# Designing a nanobody against HicB

The starting design is a 124-residue nanobody with no reliably modelled position on its target, the bacterial protein HicB, annotated as a pilus assembly protein. None of these binders has been made or tested, so every structure and binding effect is a prediction.

Target: MKPIDAYHRWVEWSDSDQVYIGKCPDLITGIHGDDPVQVYKELGEVIQEVIDHFQRTGRELPPPRTRPMMEVS

Starting nanobody: QVQLQQSGGGLVQAGGSLRLSCAASGRIFSNYSIGWFRQAPGKEREFVGGISSFDGGTTYADSVRGRFTISRDDAKATVYLQMNSLKPEDTAVYYCATSKRALPRVDPRDYDIWGQGTQVTVSS

Structure prediction before any mutation:
């Protein structure tokens, strides 16, 4: 499993910001754009950049803790 | 779209300090990493420093390390460049710029939105 695949990530519409927001709360604050497919692609690129930064600087990756379905029950 | 409005700058004697501000209008400022660049007359625009979007980590060009400090206040949608121990060589127009990348980049071509520029003049 690639390190990026351990982190839950998604794209959602934001009514308040009137854009799509790509999220990966364990690693980044977010990204945004007008095309959800492009946002998802760019989200992956940014997440990989952060992972590469942790690895290059010798920092341990944050544990993947985000479980969106845990908030439903 | 984000728009960047710069303020601060001016004339200061060598050894002095200035704080530049870069205020964003628009949405989702916290998603951007911010770079500061400067351009002296007849020279190319050079990277000064930047601040990441994800952890507030900063990086600086060697020529300013230890003298300049970058901070961000996401509640005010503003990034600051605190410049201390100024030298005549720091004289330039200073620009802030946004990138959707998580880490600031040294190449100005990696930035999408630029502020209007702020003149800093350091007299000897």
């Amino acid at each position: 499993m690639k390190p990026i695949d351990a982190y839950h990530r998604w794209v959602e519409w934001s009514d308040s910001d009137q854009v799509y927001i790509g999220k990966c709360p364990d690693l980044i604050t977010g990204i945004h754009g007008d095309d959800p497919v492009q946002v998802y692609k760019e989200l992956g690129e940014v997440i990989q950049e952060v992972i590469d930064h942790f690895q290059r600087t010798g920092r341990e990756l944050p544990p993947p803790r985000t479980r969106p379905m845990m908030e439903v029950s | 779209q984000v728009q960047l409005q710069q303020s601060g700058g001016g004339l200061v004697q060598a050894g002095g300090s200035l704080r530049l501000s870069c205020a964003a209008s628009g949405r989702i400022f916290s998603n951007y990493s911010i770079g500061w660049f400067r351009q002296a007359p007849g020279k190319e625009r050079e990277f000064v420093g930047g601040i990441s979007s994800f952890d507030g980590g900063t990086t600086y060009a060697d020529s300013v390390r230890g003298r300049f400090t970058i901070s961000r206040d996401d509640a005010k949608a503003t990034v600051y460049l605190q410049m201390n121990s100024l030298k005549p060589e720091d004289t330039a127009v200073y620009y802030c710029a946004t990138s959707k990348r998580a880490l600031p980049r040294v190449d100005p071509r990696d930035y999408d939105i630029w502020g209007q520029g702020t003149q800093v003049t350091v007299s000897s």

Numbering runs sequentially along each chain rather than following an antibody scheme. Mutations are always in the binder, whose binding loops are CDR1, CDR2 and CDR3.

## Round 1

K100L swaps a CDR3 lysine with no established partner for leucine. Is predicted binding weaker or stronger?

Neither. Trading charge for a hydrophobic side chain leaves the placement unresolved, and the mutation is dropped.

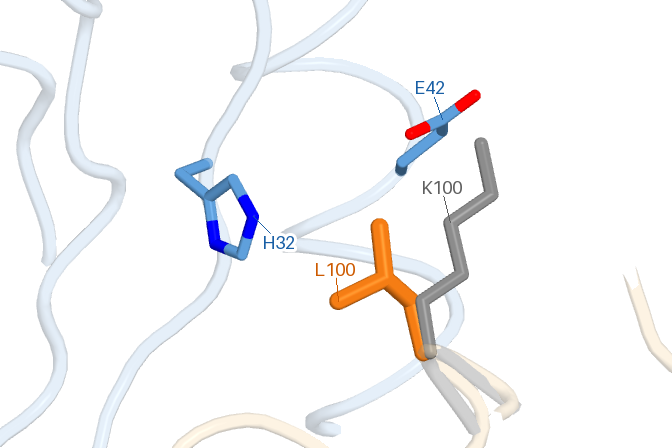
K100L beside target His32 and Glu42, with the old side chain gray, the new orange and the target's residues blue. The close-ups each come from a single predicted structure, whose polar contacts are dashed; only those that persist from model to model count as bonds in the text.

## Round 2

F54Y adds a hydroxyl in CDR2, and R105H weakens CDR3's positive charge. Neither original residue has known contacts. Is this a predicted upgrade or downgrade?

A downgrade, so both are discarded. Without a dependable pose, the cause is unclear.

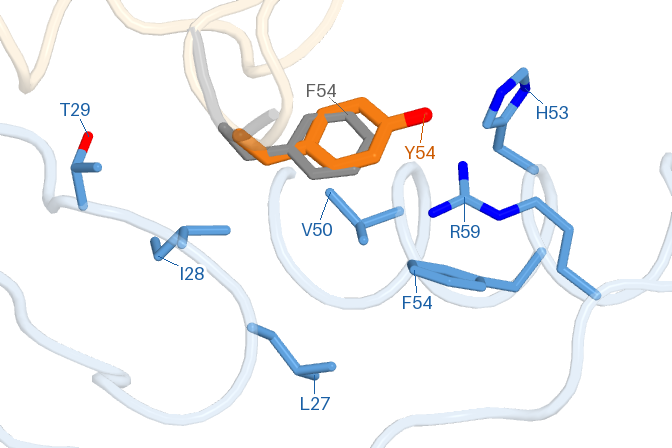
F54Y with target Thr29, Val50, His53 and Phe54.

## Round 3

R27K and Y32V alter CDR1 residues whose partners are unknown. True or false: predicted binding is less tight than for the best design so far?

False; it is roughly equal. Exchanging positive side chains and removing a ring settles no pose, and neither mutation stays.

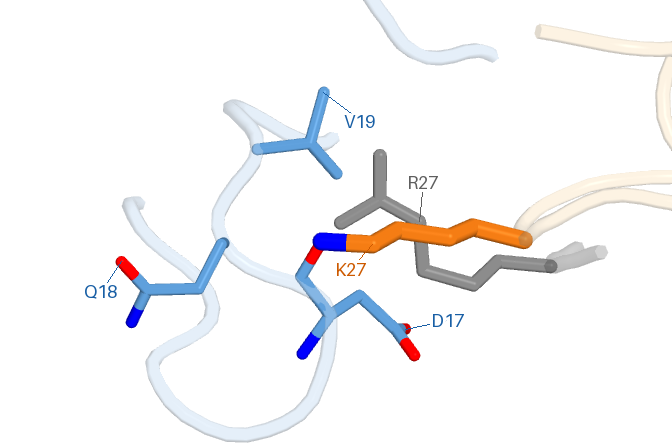
R27K with target Asp17, Gln18 and Val19.

## Round 4

Y32M replaces that same tyrosine with flexible methionine. Does the prediction sort it under stronger binder, weaker binder or no change?

No change. The nanobody's placement is still uncertain, and its Tyr32 remains.

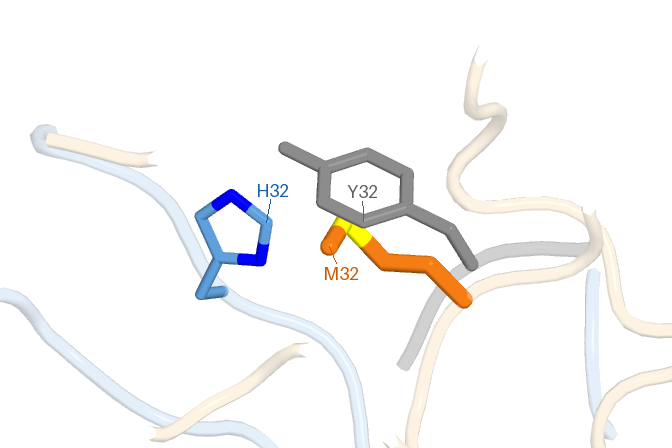
Y32M with target His32.

## Round 5

I28R and S30H in CDR1, D55Y in CDR2 and L103I in CDR3 all change residues without assigned contacts. Is it true that predicted binding stays about equal?

No, it gets worse, and the set is dropped. There is no credible interface to show which mutation matters.

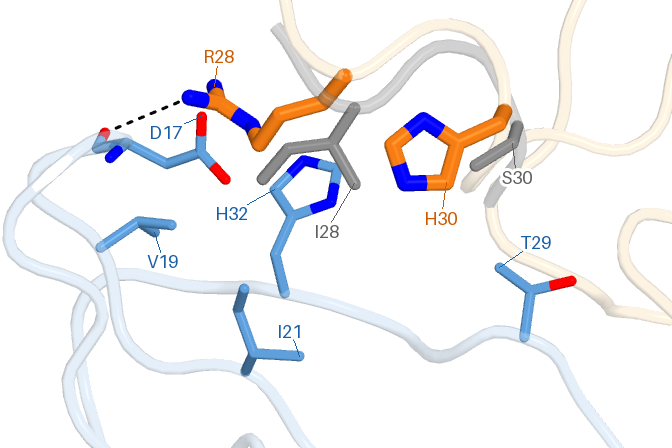
I28R and S30H with target Asp17, Val19, Ile21, Thr29 and His32.

## Round 6

F54L removes a CDR2 ring and R105F puts one in place of a CDR3 charge, both at positions still unplaced. Does the model give a gain, a loss or no change?

A loss, again with no pose to explain it. As in round 2, changing these two together is unfavorable, and the originals stay.

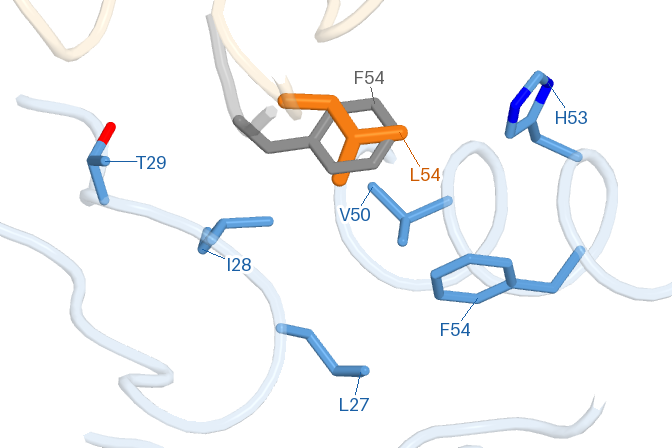
F54L with target Leu27, Ile28, Val50, His53 and Phe54.

## Round 7

R27N neutralizes a CDR1 charge while F54Y returns, with the old contacts unknown for both. Is the binder expected to be weaker or stronger?

Weaker, so neither is kept. Each variant replacing binder Phe54 has fared worse, suggesting that the ring is useful as it is, though it has never changed alone.

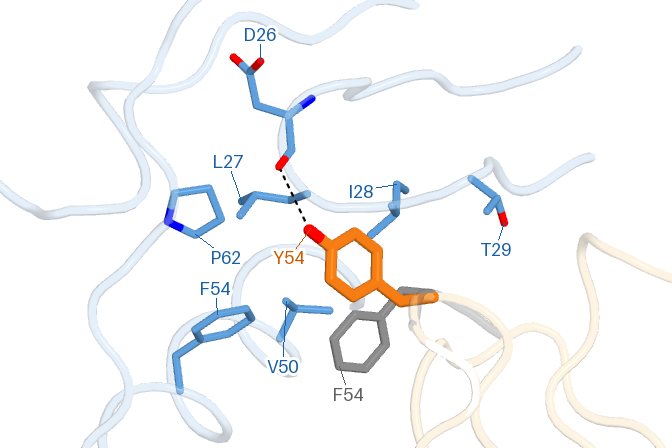
F54Y with target Leu27, Ile28, Thr29, Val50 and Phe54.

## Round 8

N31V turns a polar CDR1 residue with no identified partner into a small hydrophobic one. Is it a predicted upgrade or downgrade?

Neither; it is a sideways move. Valine brings no definite pose and is not retained.

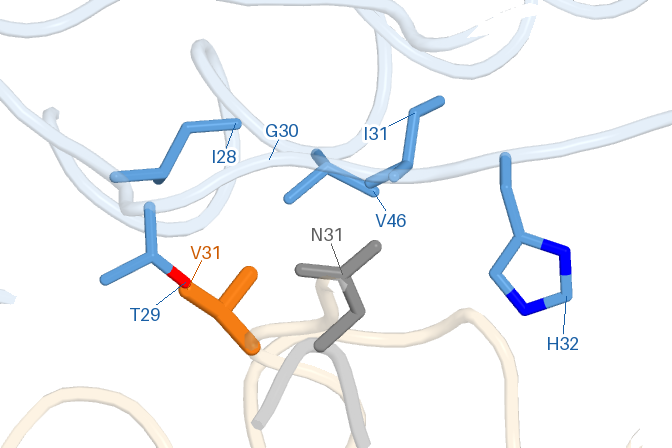
N31V with target Thr29, Gly30, Ile31 and His32.

## Round 9

R27G and N31F in CDR1 join K100R in CDR3, all at positions without established contacts. True or false: the variant is predicted to bind less tightly?

False; it is predicted to bind more tightly and becomes the best design so far, now with a defined pose. Binder Phe31 lies against target Ile21 and the stretch from Thr29 to His32. Binder Arg100 forms a salt bridge with target Glu42 and a hydrogen bond to the backbone of target His32, while binder Gly27 makes no lasting contact.

A broad ring may cover this surface better than valine could, and arginine offers more hydrogen-bond donors than lysine. Still, the gain belongs to the three mutations together.

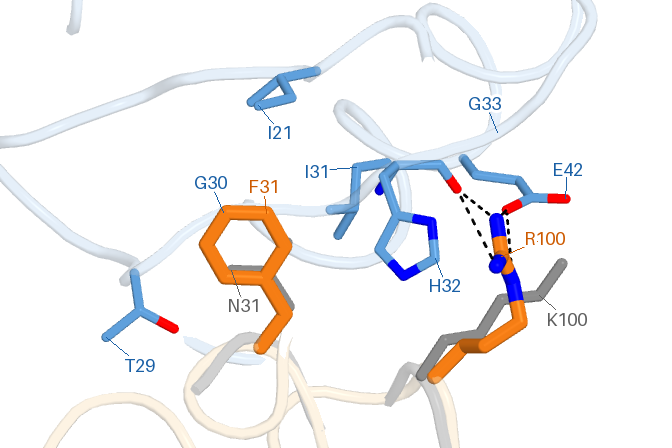
N31F and K100R with target Ile21, Thr29, Gly30, Ile31, His32 and Glu42.

## Round 10

D55E, R101E, A102K and L103Q come together. Binder Asp55 and Arg101 form salt bridges with target Arg59 and Glu45, respectively. Binder Ala102 hydrogen-bonds through its backbone to target Glu49, and binder Leu103 rests on target Glu49 and His53. Is the predicted result a stronger binder, a weaker binder or no change?

A far weaker binder, which loses its defined pose and is discarded. Putting a negative charge near the target's glutamates is one plausible cause, as is disturbing the Arg59 bridge.

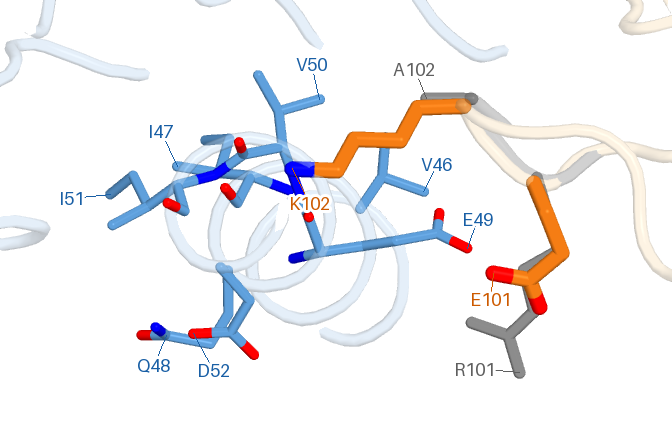
A102K and R101E laid onto the earlier design's pose, with target Val46, Glu49, Val50 and Asp52.

## Round 11

I28F enlarges a CDR1 residue that touches target Asp17 and His32. Is it true that predicted binding stays about equal?

No, it improves, and I28F is carried forward. The ring keeps those contacts and also reaches target Val19 and Ile21. Covering these hydrophobic strand residues probably explains the gain from this lone mutation.

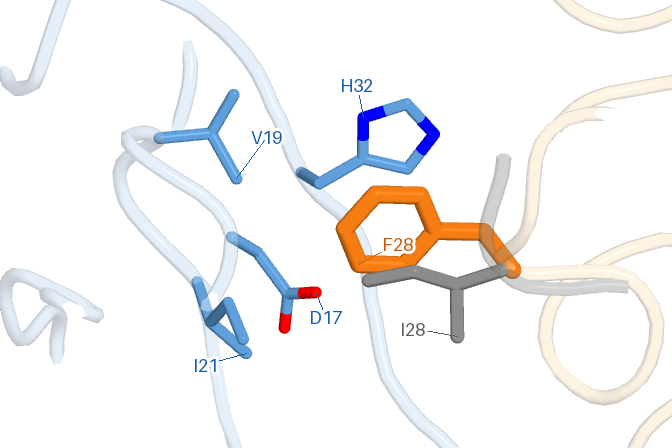
I28F with target Asp17, Val19, Ile21 and His32.

## Round 12

G27P, S52A, R101K and D112E are combined. Of the old residues, only Arg101 has a consistent contact, now against target Glu49. Is a gain, a loss or no change predicted?

A gain, and all four stay. Binder Pro27 grazes target Asp17, Lys101 only brushes target Glu49, and Ala52 and Glu112 have no regular partners. Nearby, binder Ala102 now leans on target Glu49, and Leu103 makes a backbone hydrogen bond to it. CDR3 may sit better, or proline may stiffen CDR1, but the contacts single out no mutation.

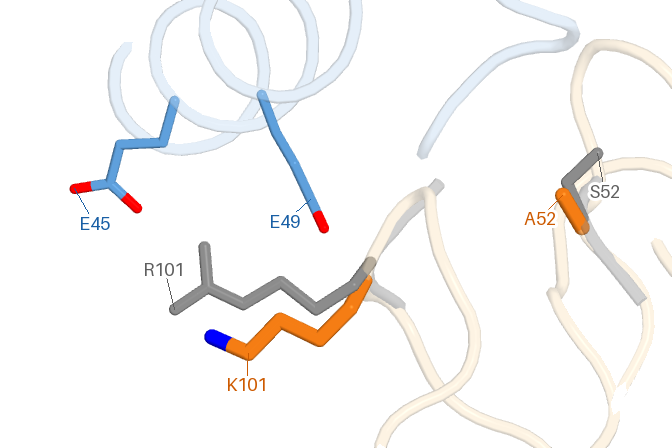
R101K and S52A with target Glu45 and Glu49.

## Round 13

R100V and R105H replace two CDR3 arginines. The first engages target Glu42 and the His32 backbone, and the second forms a salt bridge with target Glu49. Is predicted binding weaker or stronger?

Weaker, so the arginines stay. Binder Val100 merely skims target Val46, and His105 offers Glu49 a hydrogen bond in place of the bridge. The neighboring contacts gained in round 12 also vanish. This acidic helix seems to favor long, positive side chains.

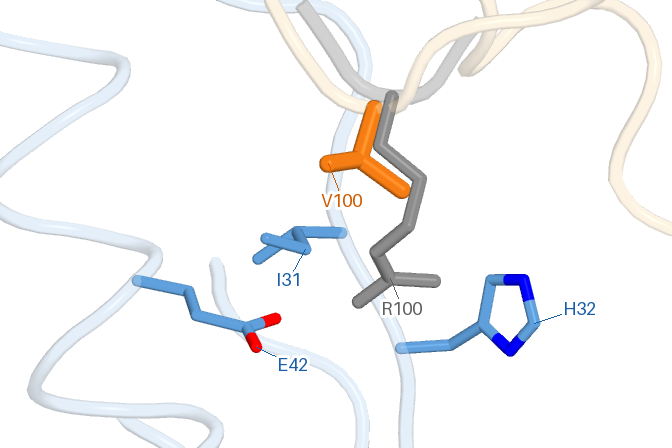
R100V with target Ile31, His32 and Glu42.

## Round 14

D55T alone replaces the CDR2 aspartate paired with target Arg59. Is this a predicted upgrade or downgrade?

A large downgrade, and it is dropped. A backbone hydrogen bond to Arg59 replaces the salt bridge, and binder Ser53 gains one to target Thr29. These apparently cannot make up for the lost charge pair.

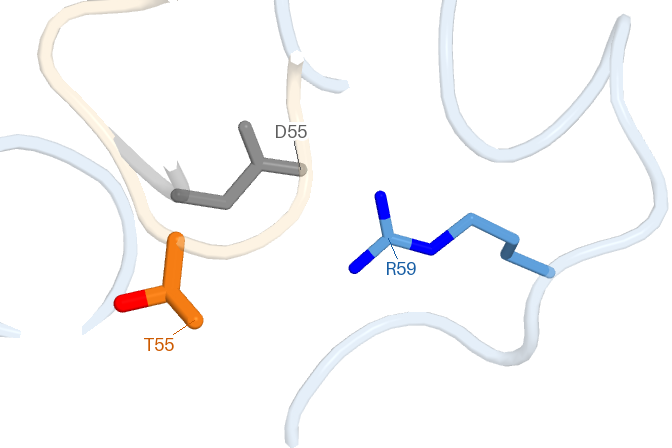
D55T with target Arg59.

## Round 15

Y32G, S53G and D55N alter, respectively, a hydrogen bond to target His32, a faint touch on target Thr29 and the Arg59 bridge. True or false: predicted binding is less tight?

True, by a wide margin; the pose becomes uncertain and the set is discarded. Asparagine has aspartate's shape without its charge, echoing round 14, though the glycines may also loosen the loops.

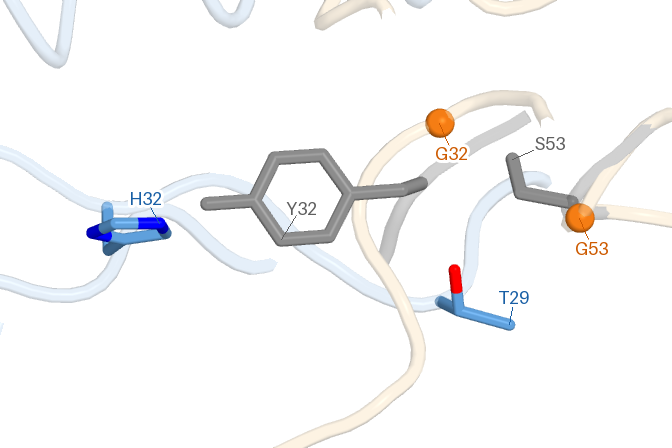
Y32G and S53G laid onto the earlier design's pose, with target Thr29 and His32.

## Round 16

F31L shrinks the residue covering target Ile21 and Thr29 to His32. A102W and L103Q change residues whose backbones bond to target Glu49, with Leu103 also touching target His53. Is the predicted result stronger, weaker or unchanged?

Far weaker, with no trustworthy pose, so none is kept. Lost ring coverage, crowding by tryptophan or glutamine's polarity could each contribute.

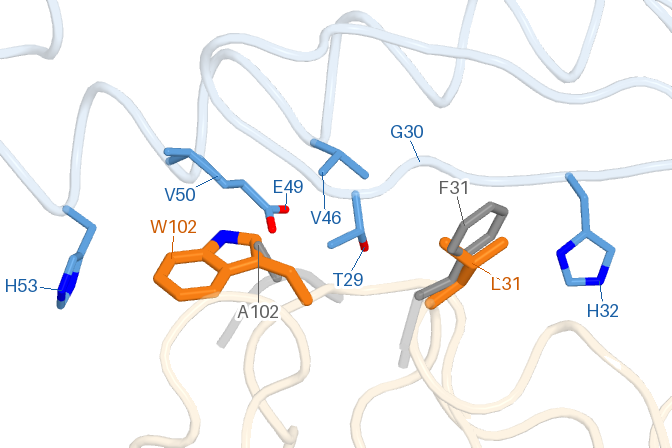
F31L and A102W with target Thr29, Gly30, His32, Val46, Glu49 and Val50.

## Round 17

L103V and P104V put adjacent valines in CDR3. Binder Leu103 contacts target His53 and hydrogen-bonds to Glu49, while Pro104 has no stable partner. Is it true that predicted binding stays about equal?

No, it improves, and both are kept. Binder Val103 gives up the hydrogen bond but nestles against target Glu49, Val50 and His53, while Val104 stays uninvolved. Binder Lys101 now rests on target Glu49, and Ala102 retains only its backbone bond there. The shorter side chain may fit the helix better, or removing proline may let the loop adjust.

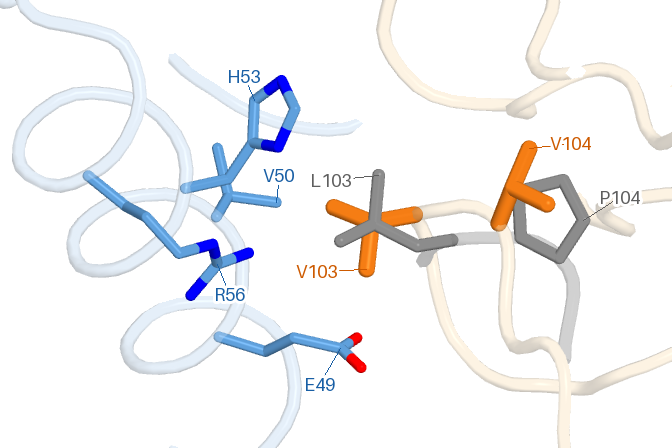
L103V and P104V with target Glu49, Val50, His53 and Arg56.

## What does this target want from a binder?

The best design overall comes from round 17 and carries R27P, I28F, N31F, S52A, K100R, R101K, L103V, P104V and D112E. It is predicted to bind far better than the start, with moderate confidence in its interface.

Final nanobody: QVQLQQSGGGLVQAGGSLRLSCAASGPFFSFYSIGWFRQAPGKEREFVGGIASFDGGTTYADSVRGRFTISRDDAKATVYLQMNSLKPEDTAVYYCATSRKAVVRVDPRDYEIWGQGTQVTVSS

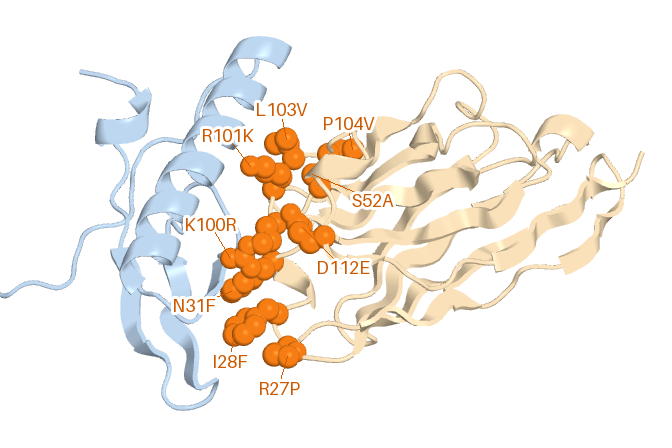
The final complex, with the target pale blue, the binder pale orange and side chains that differ from the start as orange spheres.

In CDR1, the predictions favor aromatic rings at binder positions 28 and 31, covering the target's strands around Val19, Ile21 and His32. Hydrogen bonds from binder Tyr32 to target His32 and from the Ser30 backbone to target Thr29 accompany them.

In CDR2, they favor Phe54 against target Val50, His53 and Phe54, and Asp55 opposite target Arg59. In CDR3, they favor Arg100 and Arg105 facing target Glu42 and Glu49, with positive Lys101, small Ala102 and compact, hydrophobic Val103 along the helix.

The clearest thing to avoid is losing the charge on binder Asp55. On the less direct evidence of combined mutations, the predictions also disfavor replacing binder Phe31, Phe54, Arg100 or Arg105, or placing an acid at 101, bulk at 102 or glutamine at 103.